# Side-chain replacements in a nanobody against a plasmid stabilization protein

The target, a plasmid stabilization protein from Alphaproteobacteria: MTGYRLSPEAEKDVHFIRLYLTKNGGARVARYVLRELRQAIRLLAERPEIGHSRADLTDAPVKFWSVFSYLIIYDPVSTPLSVVRVLHGRRDVEHDLAEALPNSKSGN

The starting nanobody (VHH): EVQLVESGGGVVQPGGSLRLSCAASGFTSSRVSMYWYRQAAGIERELIAAISYRGVAGYVDSVKGRFTISRDNSENTMYLQMNSLRAEDTGLYYCARANTDDDDDSLFGDDLSWGQGTLVTVSS

Residues are numbered sequentially along each chain, without an antibody numbering scheme. All structures and binding outcomes here were computational predictions, and none was measured.

The site on the target combined a strand, carrying Y4, R5 and L6, with neighbouring helices. Y4, L6, V14, L34, L37 and I41 formed a hydrophobic patch. Around it lay the positively charged R5, R18, R31, R35, R38 and R42, along with H15 and the acidic E11.

The starting nanobody met the patch with F108 in its CDR3 loop, while D104, D105 and D110 of the same loop paired with target arginines. Its CDR2 loop lay against target E11 and H15, and its framework residues L47 and V60 rested on the helical surface around target L19. Each mutant was made from, and compared with, the best design so far, called the working design.

## 1. Y35S

The CDR1 replacement Y35S reduced predicted binding. The binder's tyrosine had lain against target R18 and hydrogen-bonded to it, whereas serine made no persistent contact with the target. Binder A50 also lost touch with target H15. Serine has a hydroxyl too, but was probably too short to deliver it to the arginine. Y35 stayed.

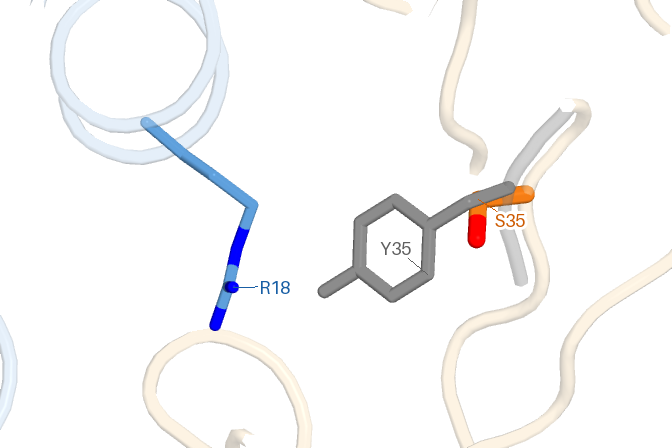
Y35S beside target R18, with the old side chain in gray, the new one in orange and the target in blue. Each close-up shows one of several predicted models, with close polar atoms joined by dashes; a bond that most other predictions lack is treated as absent in the text.

## 2. D104W

With D104W in CDR3, the mutant scored far below the working design and was set aside. The aspartate had touched target Y4, formed a salt bridge with R5 and hydrogen-bonded to the L6 backbone, although it sat near the like charge of E11. The tryptophan mutant could not be placed reliably on the target, so there were no new contacts to interpret.

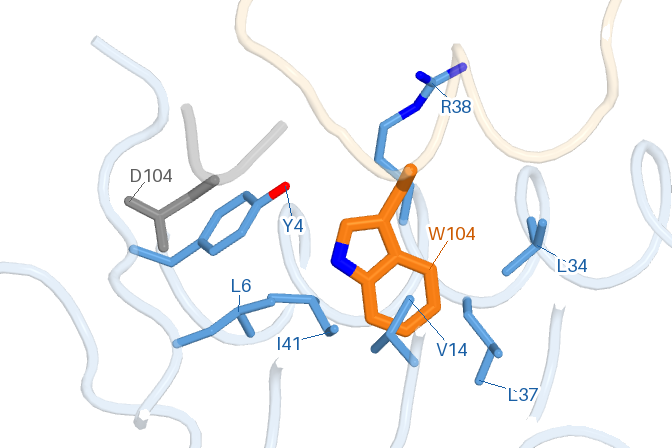
D104W laid onto the earlier design's pose, with target Y4, L6, V14, L34, L37, R38 and I41.

## 3. L107F

L107F, also in CDR3, underperformed by a wide margin in silico. Leucine had rested against target L6 and E11, with its backbone hydrogen-bonded to R18. Phenylalanine preserved these contacts and reached target H15, but binder Y35 lost its hydrogen bond to R18. The larger ring may have unsettled its surroundings, and leucine was retained.

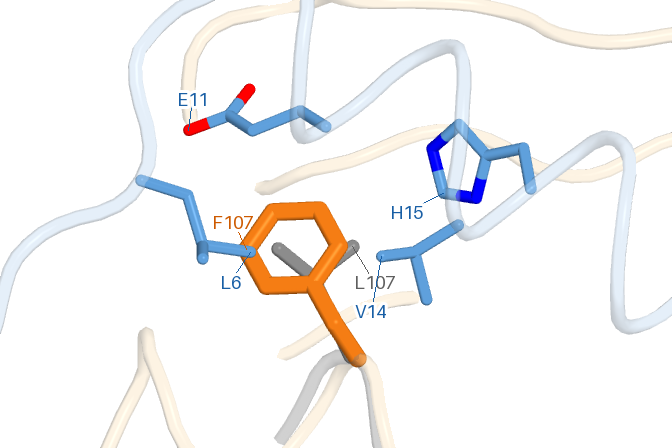
L107F among target L6, E11, V14 and H15.

## 4. R54F

Predicted binding was greatly reduced by R54F in CDR2. Despite lying near the positive target R5, the binder's arginine had made a salt bridge with E11 and a hydrogen bond to the L6 backbone. Phenylalanine can supply neither, which may explain why no dependable binding arrangement emerged. The working design kept R54.

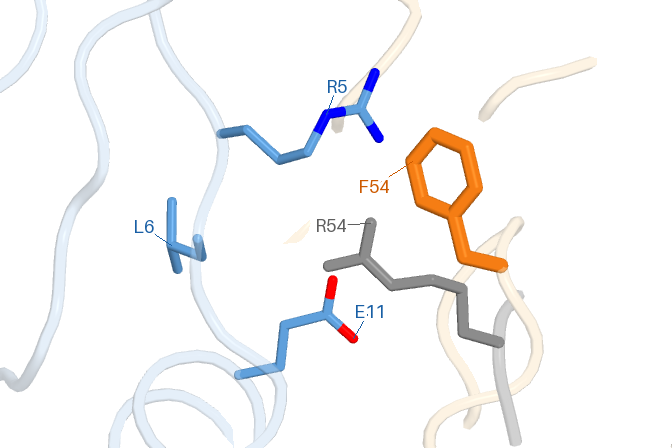
R54F with target R5, L6 and E11.

## 5. S52T

The CDR2 mutant S52T scored far below the working design and was dropped. Serine had hydrogen-bonded to target E11 and shared a backbone hydrogen bond with H15. With threonine, the nanobody's position on the target became uncertain. The hydroxyl was still available, so the added methyl group may have crowded the position or turned that hydroxyl away.

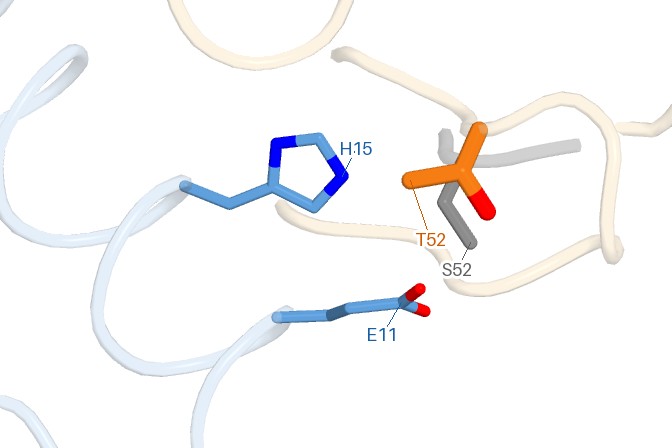
S52T next to target E11 and H15.

## 6. L107H

L107H sharply reduced predicted binding and was not kept. Histidine maintained leucine's contacts with target L6 and E11 and the backbone hydrogen bond to R18, and it also touched V14. These contacts did not explain the drop. One possibility is that a flat, polar ring fitted this partly hydrophobic spot less well than an aliphatic chain.

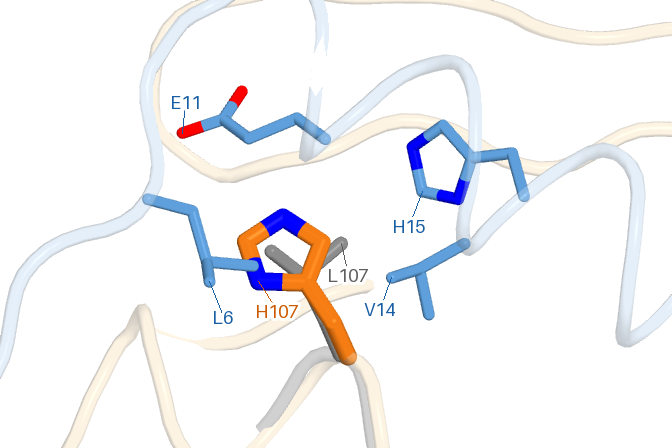
L107H among target L6, E11, V14 and H15.

## 7. G109T

The CDR3 replacement G109T improved predicted binding. Threonine made the same backbone hydrogen bond to target R18 as glycine had. The gains appeared elsewhere in the loop, where binder D105 formed a salt bridge with target R38, and binder D110 with target R31. Threonine restricts the backbone more than glycine does, so it may have held CDR3 in a shape that presented these aspartates well. This mutant became the working design.

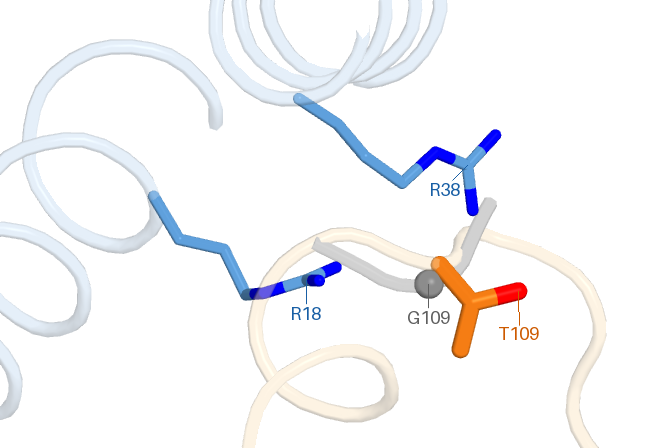
G109T with target R18 and R38.

## 8. L107F

Repeated with T109 in place, L107F scored below the working design. Here leucine touched target E11, and phenylalanine added L6 and H15 while keeping the backbone hydrogen bond to R18. Binder R54 also settled against target E11 and away from R5. Nothing in these changes plainly accounted for the loss, a reminder that broader contact need not mean a better fit. Leucine stayed.

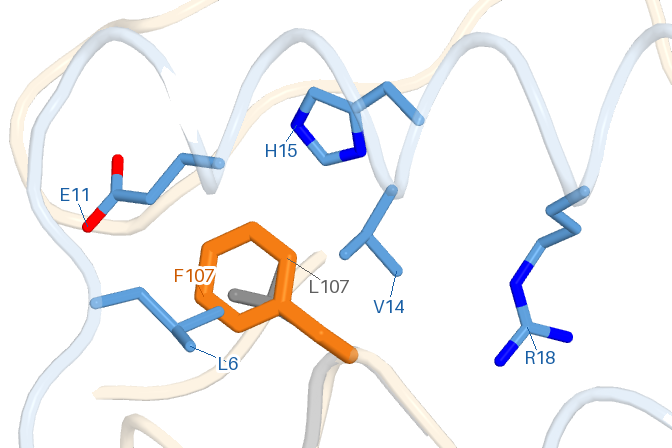
L107F with target L6, E11, V14, H15 and R18.

## 9. D110I

The CDR3 mutant D110I underperformed in silico. Aspartate had lain against target R31 and formed a salt bridge with it. Isoleucine touched A30, R31 and L34 but had no charge to offer, and binder D102 lost contact with target T2. The added hydrophobic packing apparently did not repay the loss of the ion pair, and D110 was retained.

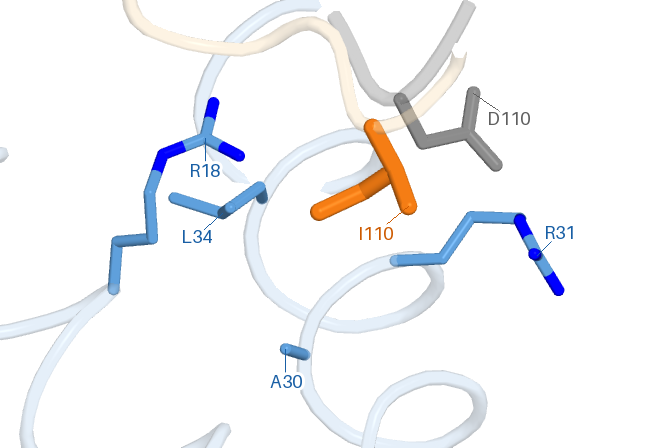
D110I with target R18, A30, R31 and L34.

## 10. D105I

D105I, earlier in the same loop, greatly reduced predicted binding. The aspartate had touched target T2, hydrogen-bonded to Y4 and formed salt bridges with R38 and R42. Isoleucine merely leaned on R38. Nearby, binder D102 lost target T2, and binder D104 lost its packing on target R5 and its hydrogen bond to the L6 backbone. The carboxylate therefore seemed to anchor this stretch of CDR3, and it remained in the working design.

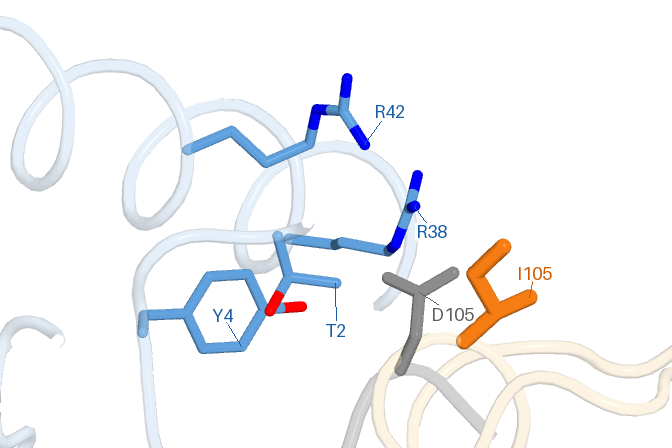
D105I among target T2, Y4, R38 and R42.

## 11. I51L

With I51L in CDR2, the mutant scored far below the working design and was discarded. Either side chain only grazed target H15. Elsewhere, binder R54 gained packing against target E11, while binder Y35 lost its hydrogen bond to target R18. The effect was probably indirect, perhaps through the way residue 51 supported the nanobody's binding face.

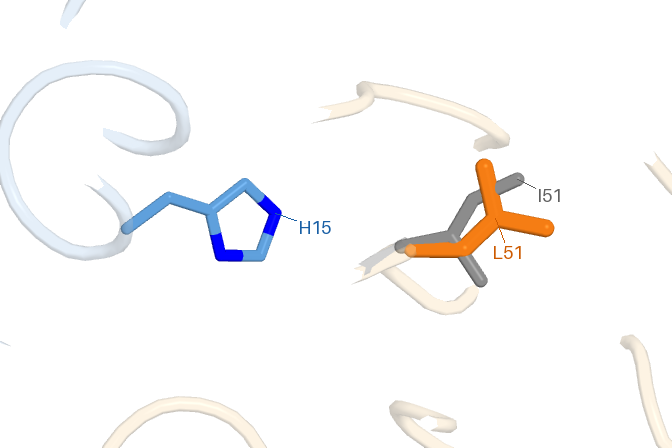
I51L near target H15.

## 12. S52Q

S52Q underperformed severely in silico. No trustworthy model of the complex emerged, so the fate of serine's hydrogen bonds with target E11 and H15 could not be read. Glutamine, like threonine, can form hydrogen bonds, which suggested that this position also depended on small size. Serine was kept.

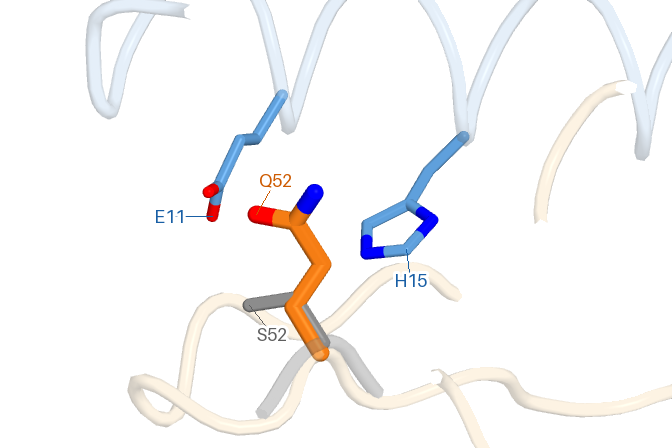
S52Q laid onto the earlier design's pose, with target E11 and H15.

## 13. L107I

Predicted binding was essentially unchanged by L107I. Isoleucine kept the contact with target E11 and the backbone hydrogen bond to R18, and added L6, V14 and H15. Meanwhile, binder D102 and D105 lost touch with target T2. An aliphatic chain of leucine's size seemed easier to accommodate than a ring, but it offered no clear advantage, so L107 stayed.

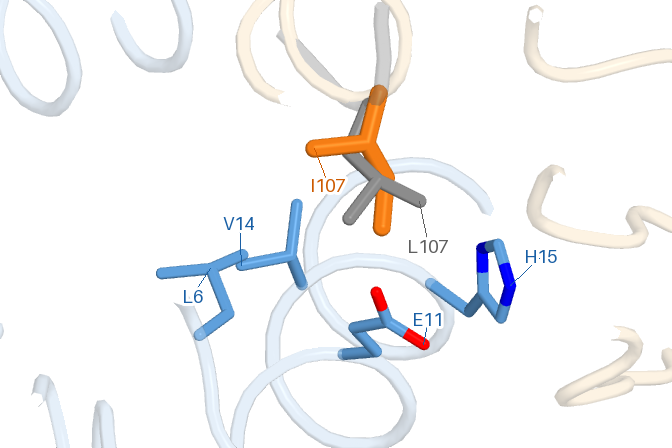
L107I among target L6, E11, V14 and H15.

## 14. F108M

The CDR3 mutant F108M scored far below the working design. Phenylalanine had nestled among target Y4, L6, V14, L34, L37, R38 and I41, of which methionine reached only V14 and R38. Binder L107 gained target L6, but binder D102 and D105 lost target T2. Although hydrophobic, the slim, flexible methionine apparently could not cover the patch as a broad ring did. F108 was retained.

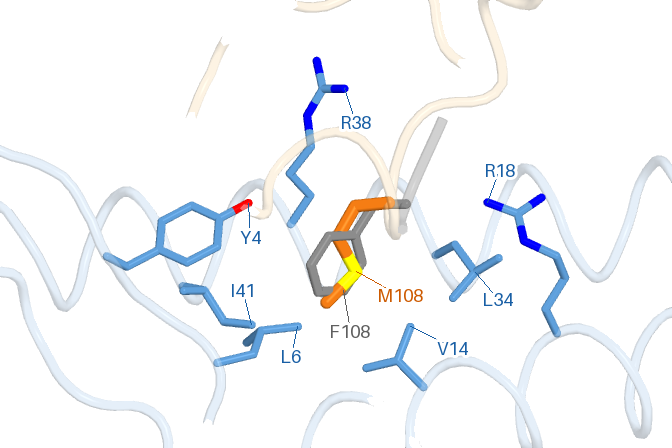
F108M with target Y4, L6, V14, R18, L34, R38 and I41.

## 15. D104W

Made this time alongside T109, D104W outperformed the working design in silico. Tryptophan lay across target Y4, R5, L6 and E11. It gave up aspartate's salt bridge with R5 and hydrogen bond to the L6 backbone, but removed a negative charge from beside E11. Binder R54 moved against target E11 and away from R5, losing its own bond to the L6 backbone, and binder D105 lost its salt bridge with target R38.

Broader packing and less charge repulsion may have outweighed those losses. The earlier D104W mutant differed from this one only in having glycine at 109, so the benefit appeared to depend on T109, perhaps through its effect on loop shape. The working design now carried both replacements.

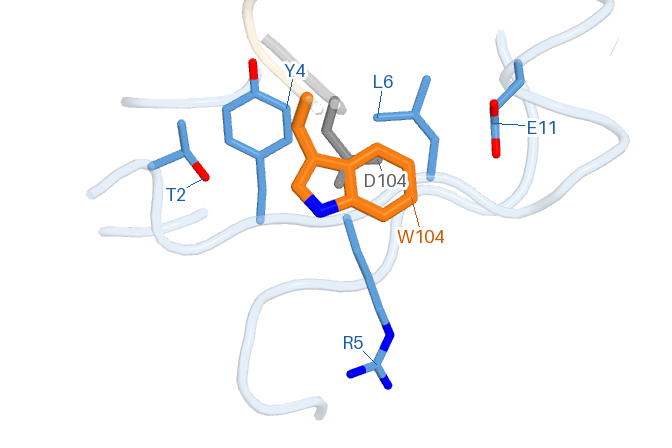
D104W with target T2, Y4, R5, L6 and E11.

## 16. L107Y

L107Y greatly reduced predicted binding and was rejected. In this working design, leucine's only steady contact was its backbone hydrogen bond to target R18. Tyrosine kept it, touched L6, E11, V14 and H15, and hydrogen-bonded to E11. However, binder V56 lost target P8, and binder F108 lost target L6. The ring may have won its contacts by displacing better-placed side chains.

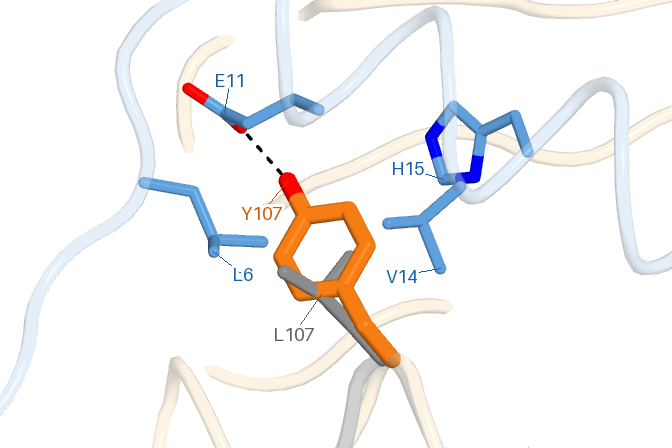
L107Y among target L6, E11, V14 and H15.

## 17. F108V

The F108V mutant scored far below the working design. Of the whole target patch that phenylalanine had covered, valine touched only L34. Binder D105 regained its salt bridge with target R38, and contact with target E11 passed from binder W104 to L107. As with methionine, the smaller side chain probably left the patch underfilled, and F108 stayed.

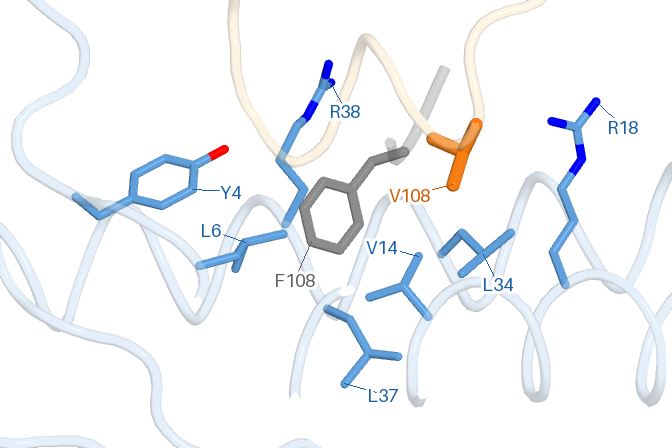
F108V with target Y4, L6, V14, R18, L34, L37 and R38.

## The final design and what the target favors

The best design carried G109T and D104W. Its predicted binding was greatly improved over the start, and its interface was modelled with confidence.

Final sequence: EVQLVESGGGVVQPGGSLRLSCAASGFTSSRVSMYWYRQAAGIERELIAAISYRGVAGYVDSVKGRFTISRDNSENTMYLQMNSLRAEDTGLYYCARANTDDDWDSLFTDDLSWGQGTLVTVSS

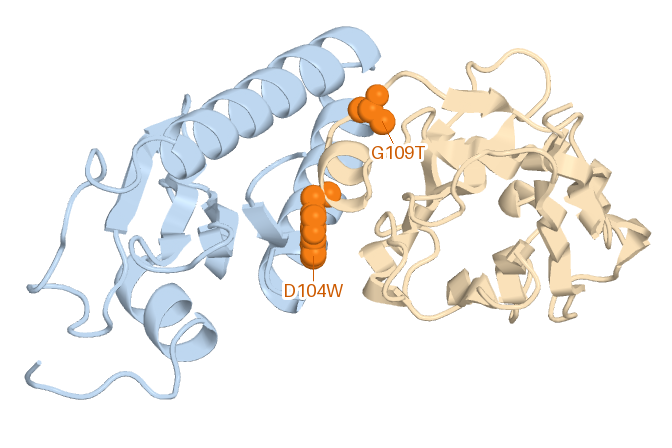
The whole final complex, with the target in pale blue, the binder in pale orange and the side chains that differ from the start as orange spheres.

The predictions favored a binder that filled the target's hydrophobic patch with phenylalanine at 108 and met the surrounding arginines with aspartates, D105 facing target R42 and D110 facing target R31. They preferred threonine to glycine at 109 and, only with that threonine present, tryptophan at 104 along the target's strand.

Around target E11, H15 and R18, the predictions favored keeping the binder's polar partners: a small serine at 52, a positive arginine at 54 and a tyrosine at 35. Isoleucine at 51 and leucine or isoleucine at 107 were also preferred, even though I51 and L107 made little side-chain contact.

The binder changes to avoid, on this computed evidence, were rings at 107, smaller side chains at 108 or 35, larger ones at 52, leucine at 51, and hydrophobic replacements for the charges at 54, 105 and 110.